Changing a minibinder against a small Congregibacter protein

The target is a putative conserved small protein from Congregibacter, or possibly one domain of it: MADSPEREQRRADFLAQTARIPFAELQRYFAAGRLVLVSDDLDLIEVAVQLSEDNAPQFEAWLQDGLLGGVSDELATRWLVDEGMLWAVVADPWVLVQLRDAGAGAAAPDV

The starting design was a minibinder of 70 residues: SSKFLYEYFIREGIKKLEKFVKKNPEKKEKVVKAYKKLKKEGNLEKLVEFLAAIGSEVLEEAIEEVLKNQ

A model of the two together, with the target as the first chain:
């Protein structure tokens, strides 16, 4: 365990504010260009912590690898139509969002 | 803060702007003028918002309003 007490507190704070929320509630952030889509391969809270620490090298690596990015119009349209759910955490002024089974409780899969 | 995210979204937004003006040459002058004005003002939030709306059916009305006020 290499985390400082300050980082552990930031992690706990982000975790406490993380919410499962419909995309429709995030439309104003989408319109403002504030949504950052986080790959399911990453830990949403760790991304929030690194953003709060202004860790540019880590973010540049994630962006270059395609693990972070914007929400496309195609995805936004789909989520509006199918009432998509996302995990969301605020790292002001950005809103980080992730699919990671957020929609599983909203739509029961066949089979 | 978060200057690297603004830089990323601006880079991606410029790609969208280029694609949009190639498909809509009649709008090129107004869109490029709006982009240059926002860039000169230095408001990264508004620049990212403008670029996010380019060619977006979801945000189409927002971009038309900016073009009207150019």
């Amino acid at each position: 365990m290499a985390d400082s007490p300050e980082r552990e507190q930031r992690r706990a704070d982000f975790l406490a504010q993380t919410a499962r929320i419909p995309f429709a509630e995030l439309q104003r952030y989408f319109a403002a260009g504030r949504l950052v889509l986080v790959s399911d391969d990453l830990d949403l809270i760790e991304v929030a912590v690194q953003l709060s620490e202004d860790n540019a090298p880590q973010f540049e690596a994630w962006l270059q690898d395609g693990l972070l990015g914007g929400v496309s119009d195609e995805l936004a349209t789909r989520w509006l139509v199918d009432e998509g759910m996302l995990w969301a955490v605020v790292a002001d002024p950005w809103v980080l969002v992730q699919l990671r089974d957020a929609g599983a409780g909203a739509a029961a899969p066949d089979v | 803060s978060s200057k690297f995210l603004y830089e990323y979204f601006i880079r991606e937004g410029i790609k969208k702007l280029e694609k949009f003006v190639k498909k809509n040459p009649e709008k090129k002058e107004k869109v490029v003028k709006a982009y240059k004005k926002l860039k000169k003002e230095g408001n990264l939030e508004k620049l990212v918002e403008f670029l996010a709306a380019i060619g977006s059916e979801v945000l189409e009305e927002a971009i038309e309003e900016v073009l009207k006020n150019q």

The site combined helices, strands and loops. From the binder's first helix, F4, L5, Y8 and F9 met a largely nonpolar stretch of the target that included V36, L51, F59, L63 and W94, while binder S2 and Y6 also touched W94. The third helix lay along target A32, G33 and R34. All structures and binding effects described here were computed, and however plausible they seem, none was measured.

Step 1 tried A52L in the binder's third helix, and the predicted effect was strongly negative. The alanine had only grazed target G33, whereas the leucine rested against target A31. A new contact need not be a gain, and the larger side chain may have been hard to fit where the two chains run close. The starting design remained the current lead.

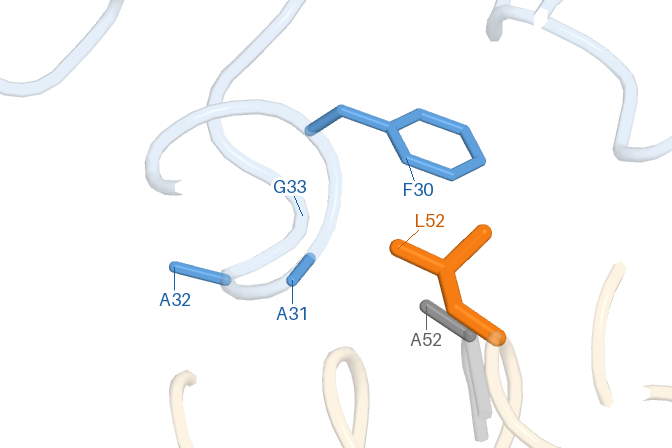
A52L beside target A31, A32 and G33, with the old side chain in gray, the new one in orange and target residues in blue. In every panel, a dashed line is a polar contact in that particular model; the discussion ignores those that don't recur across predictions.

Step 2, L5I+F9Y, came out far behind in the prediction. In the first helix, L5 had touched target L51 and W94, and F9 had covered target V36, G69, G70 and W94. The variant could not be placed reliably. Isoleucine branches close to the backbone and tyrosine adds a polar hydroxyl, so either might have upset a snug nonpolar fit.

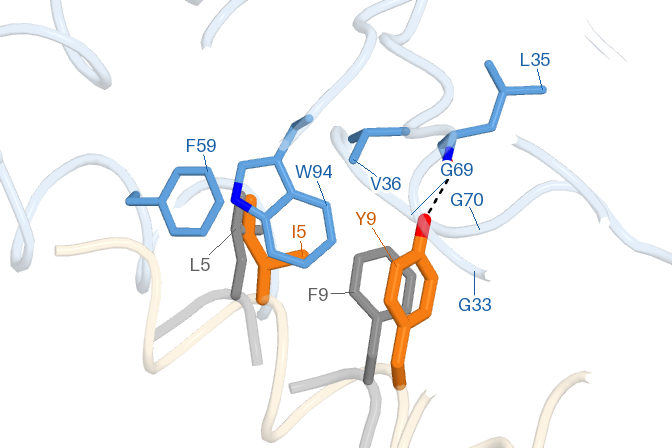
L5I+F9Y among target V36, F59, G69, G70 and W94.

In step 3, S2H+L5I was predicted to bind much more weakly. S2, just ahead of the first helix, had made a hydrogen bond to target W94, which a bulky histidine might not reproduce. The model settled on no clear binding arrangement. L5I was shared with the previous step, which cast suspicion on it without separating it from its partners.

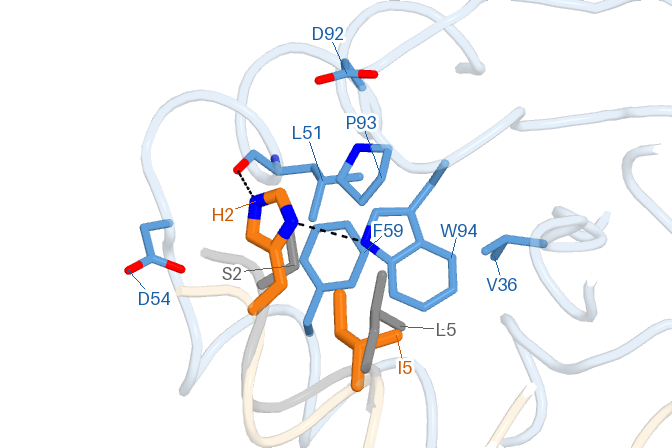
S2H+L5I near target L51, D54, P93 and W94.

Step 4 combined Y8F+E49V, which was predicted to be highly deleterious. Y8 in the first helix had leaned on target L63 and G69, and E49 in the third on target A32. Both changes removed polar groups, but with no dependable model of the complex, their separate effects could not be read.

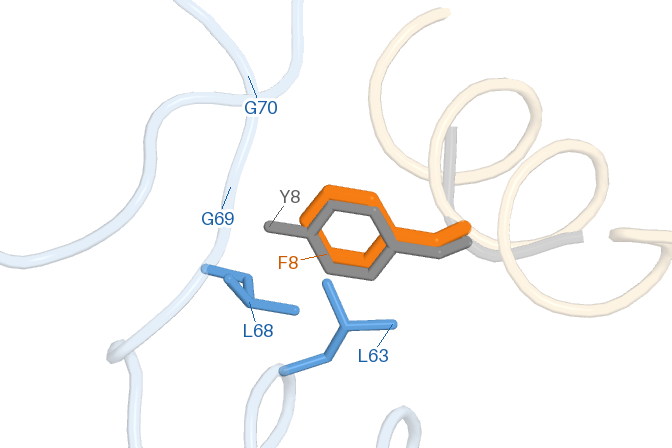
Y8F with target L63, L68, G69 and G70.

With F4I+E49R, step 5 was less likely to bind, by the model. The ring of F4 had spanned target L51, D54, A56 and F59, and isoleucine kept only F59. R49 touched target A32 just as the glutamate had. The shrunken footprint at position 4 is the more visible explanation, though the two changes were not tested apart.

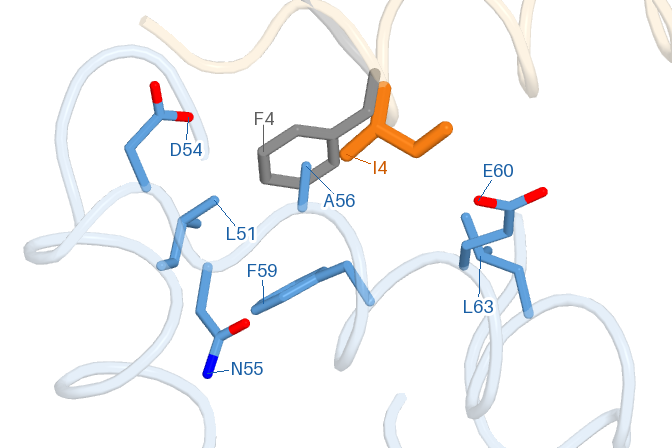
F4I facing target L51, D54, A56 and F59.

Step 6 made E49Y alone and came out behind in the prediction. Tyrosine lay against target A32, as glutamate had, so the contacts do not explain the drop. An alanine offers a large ring little surface to cover.

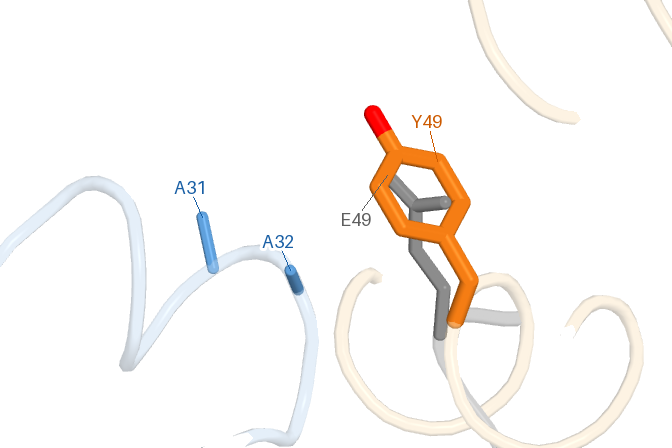
E49Y next to target A31 and A32.

For step 7, E49R+S56W, the predicted effect was positive. R49 kept the contact with target A32. In the loop after the third helix, S56 had made no lasting contact, but tryptophan reached target F30, D73 and A76 and formed a hydrogen bond to D73. Its broad ring can cover nonpolar surface while its NH serves a nearby acceptor, a likely source of the gain, although R49 may have contributed. Binder F9 lost its contact with target G69. Both changes were carried forward in the current lead.

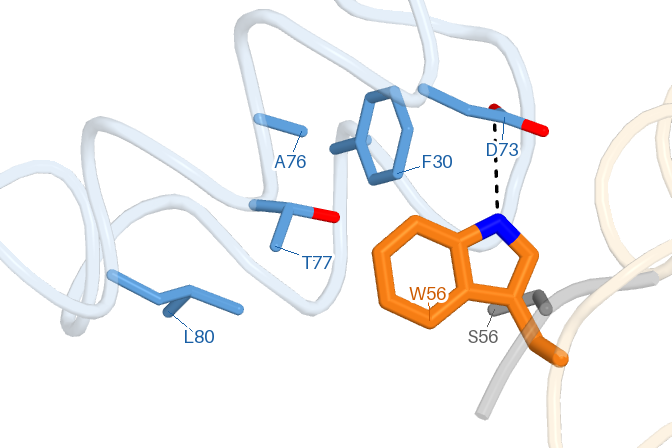
S56W with target F30, D73, A76, T77 and L80, the old binder laid onto the new pose.

Step 8, K16R+I54Q, was predicted to bind far more weakly. K16 in the first helix had formed a salt bridge with target D73, and arginine, despite having the same charge, held no stable contact. In the loop, I54 had only brushed D73, while glutamine settled against target F30 and D73. Binder W56 lost both of those partners, including its hydrogen bond, so Q54 may have displaced it.

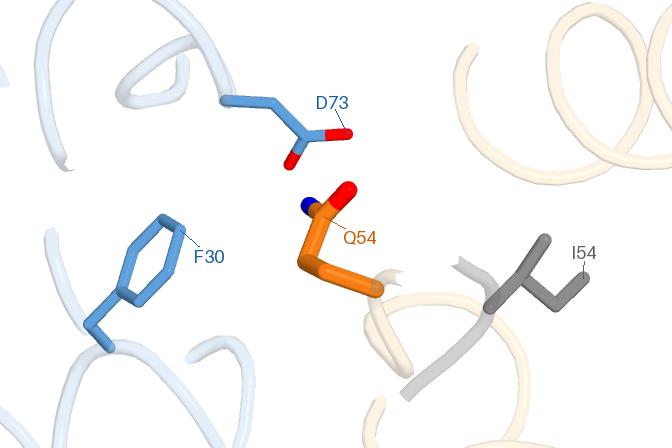
I54Q beside target F30 and D73.

Y6P, in step 9, was predicted to be strongly deleterious, and the binder's position became uncertain. Y6 had rested on target W94. Proline removes the aromatic ring and lacks the backbone NH that a helix uses for hydrogen bonding, so it may have disturbed both the contact and the first helix.

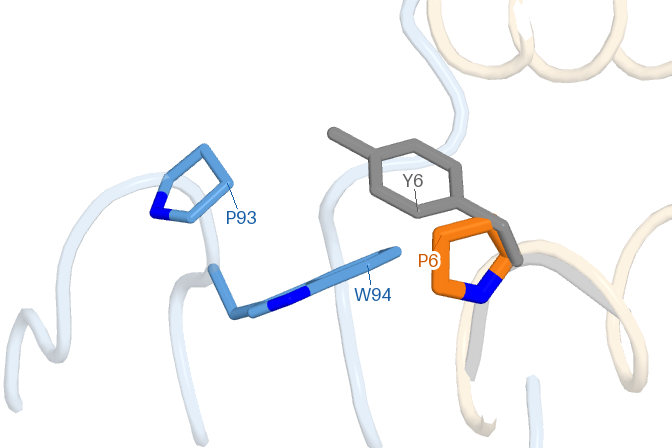
Y6P near target P93 and W94.

Step 10 tested K16L and fell far behind in the prediction. Leucine cannot replace the lysine's salt bridge to target D73, and no convincing complex emerged. Together with step 8, this suggests that the aspartate favors a positive partner with suitable reach and shape.

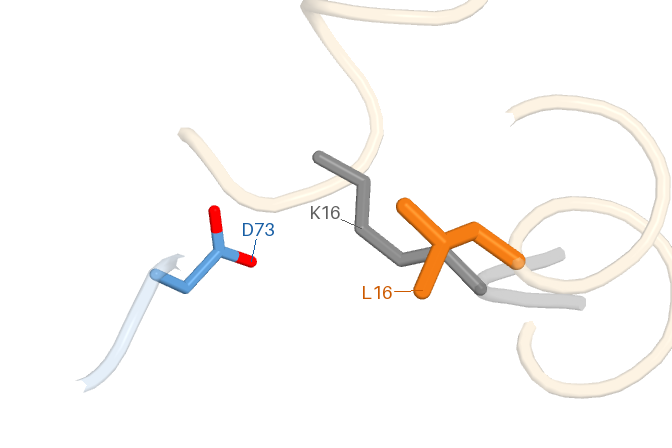
K16L opposite target D73.

In step 11, F9M was predicted to bind more tightly. Phenylalanine had touched target V36, G70 and W94, and methionine kept only G70 and W94. The contacts alone do not account for the gain, but a slim, flexible nonpolar chain may sit more comfortably than a rigid ring between a glycine and a tryptophan. M9 joined R49 and W56 in the current lead.

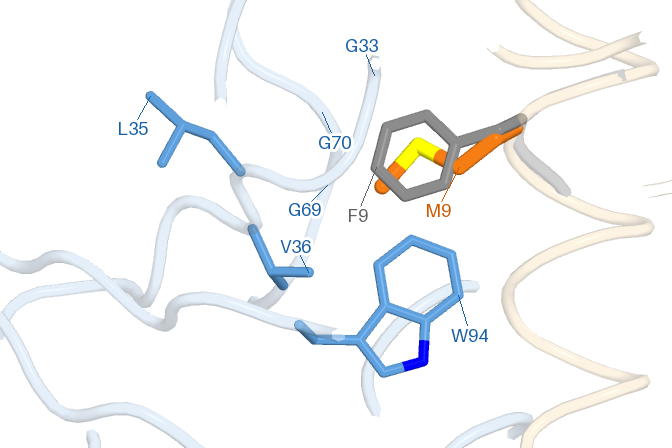
F9M among target V36, G69, G70 and W94.

Step 12 paired L5M+Y6K, with a large negative predicted effect. By now L5 was nestled among target L51, F59, L63 and W94, with Y6 also against W94. The variant had no trustworthy pose. Methionine may have matched the hollow less well than leucine, or a charged lysine may have been a poor substitute for the ring.

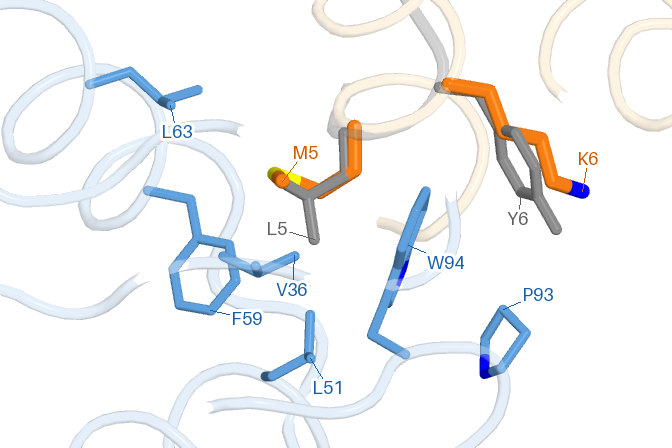
L5M+Y6K with target L51, F59, L63, P93 and W94.

S1H, at the binder's very tip, left step 13 less likely to bind, by the model. Serine and histidine each made only glancing contact with target D54. The larger side chain gained no evident grip, and the contacts give no reason for the loss.

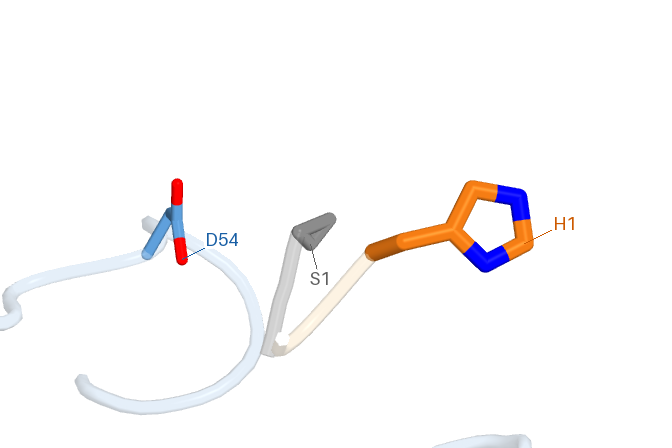
S1H near target D54.

Step 14, R49E+W56S, restored two starting residues and came out far behind in the prediction. Position 49 still touched target A32. Serine, however, held none of the tryptophan's contacts, which by then covered target F30, D73, A76 and L80 and included the hydrogen bond to D73. This supported the value of the pair from step 7, with the visible difference again at position 56.

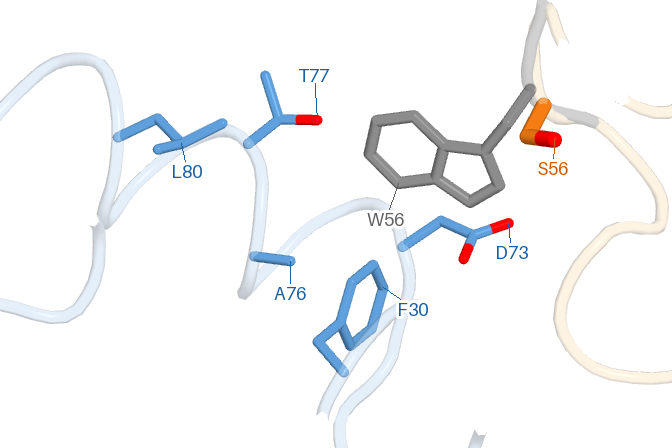
W56S facing target F30, D73, A76 and L80.

In step 15, Y6K+W56V was predicted to be severely deleterious, and the model could not position the binder with confidence. The changes removed aromatic rings from two separate places, one against target W94 and the other against target F30, D73, A76 and L80. Valine is nonpolar, but it is short and has no side-chain donor for D73. Either loss could have mattered.

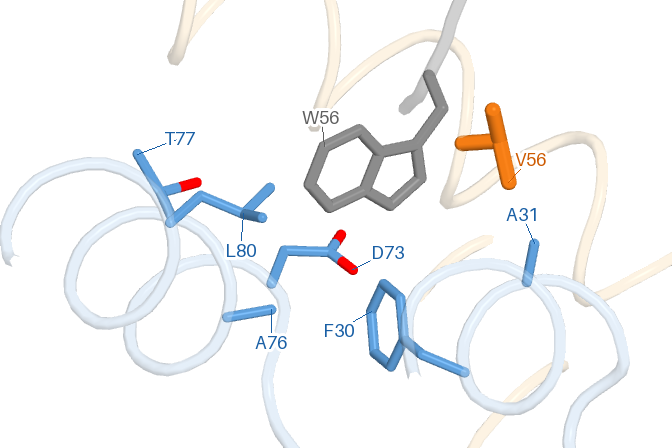
W56V with target F30, D73, A76 and L80.

Step 16 introduced L5F+R49F and was much less likely to bind, by the model. No reliable arrangement was found. A ring at position 5 may have crowded the space that leucine filled between target L51, F59, L63 and W94. At position 49, beside target A32, an aromatic residue had already fared poorly in step 6.

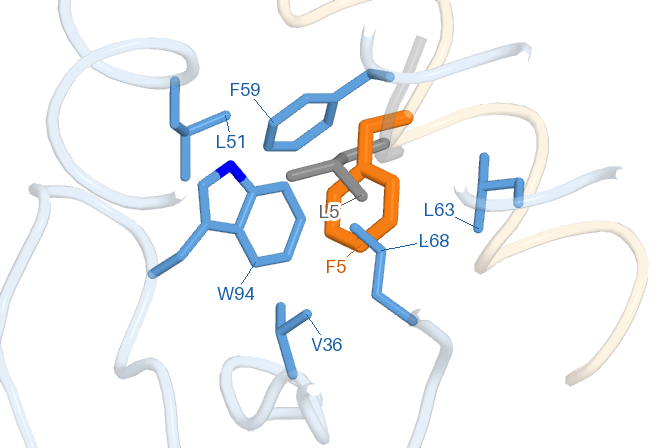
L5F among target L51, F59, L63 and W94.

The predicted effect of Y6L+R49S in step 17 was sharply negative. Leucine still touched target W94, and serine stayed against target A32 and even added a hydrogen bond to its backbone. Meanwhile, binder L5 lost contact with target F59. The first helix may have shifted slightly, and the new hydrogen bond was evidently not enough to compensate for the costs.

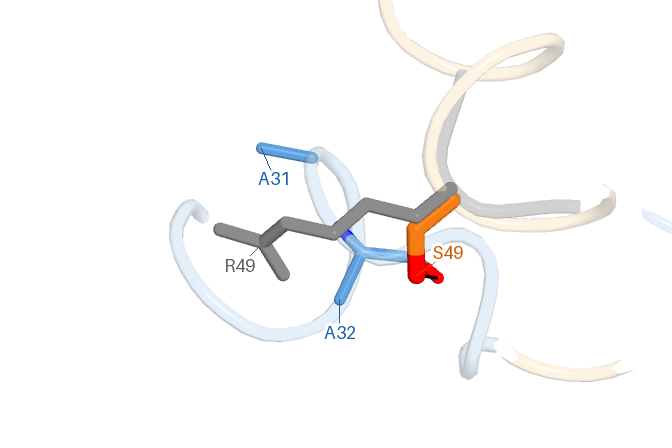
R49S beside target A31 and A32.

Step 18 made W56E alone, and it was predicted to bind far more weakly, with no well-defined pose. Glutamate gave up the ring that had covered target F30, A76 and L80 and would put a negative charge near target D73, where tryptophan had donated a hydrogen bond. This single change showed that position 56 mattered in its own right.

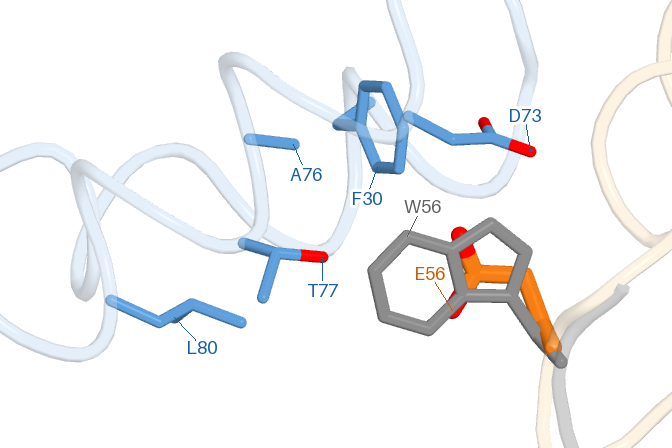
W56E near target F30, D73, A76 and L80, the variant laid onto the earlier design's pose.

Step 19, L5A, finished far behind in the prediction and also lacked a dependable pose. Alanine suits a helix, so the likelier cost was the empty space left among target L51, F59, L63 and W94. Every variant that replaced L5 had fared badly, but this one isolated the position.

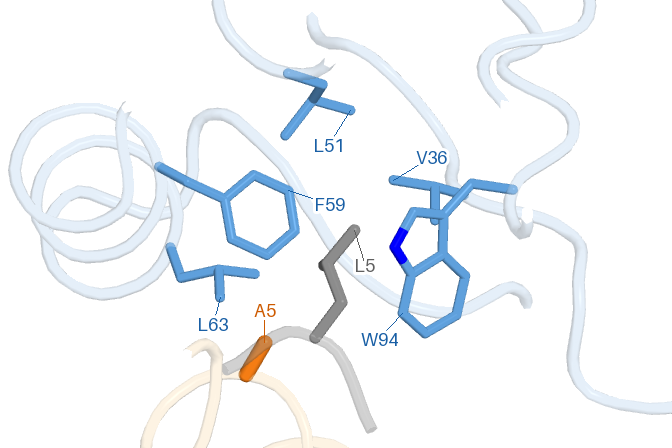
L5A surrounded by target V36, L51, F59, L63 and W94.

The best design overall was the one from step 11, carrying F9M+E49R+S56W. It had a confidently modelled interface and was predicted to bind much more tightly than the starting design: SSKFLYEYMIREGIKKLEKFVKKNPEKKEKVVKAYKKLKKEGNLEKLVRFLAAIGWEVLEEAIEEVLKNQ

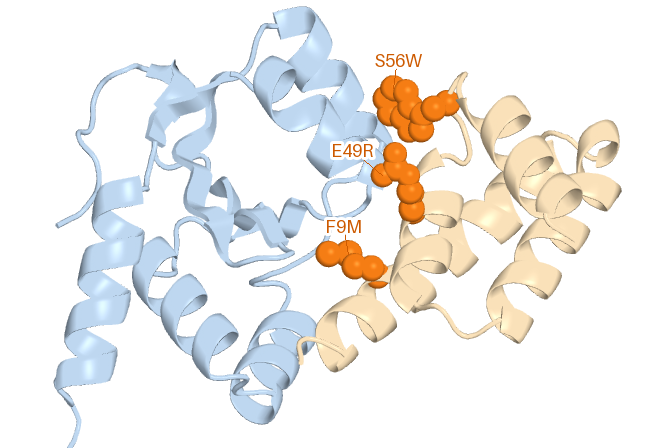
The whole final complex, with the target in pale blue, the binder in pale orange and the side chains that differ from the start as orange spheres.

For this target, the predictions favor a binder that covers two patches. At the first, binder position 5 wants a leucine-shaped side chain to fill the space between target L51, F59, L63 and W94. Around it, the favored design kept aromatic rings at position 4 for target L51, A56 and F59, at 6 for target W94, and at 8 for target L63 and G69, plus a small hydrogen-bonding serine at 2. Support for these four is less direct, since most of their replacements came in pairs. At position 9, against target G70 and W94, flexible methionine was favored over phenylalanine.

At the second patch, the predictions favor tryptophan at binder position 56, covering target F30, A76 and L80 and donating a hydrogen bond to target D73, with lysine at 16 forming a salt bridge to the same aspartate. Binder V48 and R49 rest on target G33 and A32, though arginine's own contribution was never isolated.

The predictions argue against shrinking L5, putting proline at position 6, removing the charge at 16, or placing an acid at 56. They also discourage extra bulk at positions 1 and 52, an aromatic ring at 49, and changes that disturb W56. A new contact is a poor guide by itself, since several variants gained one and still fell behind.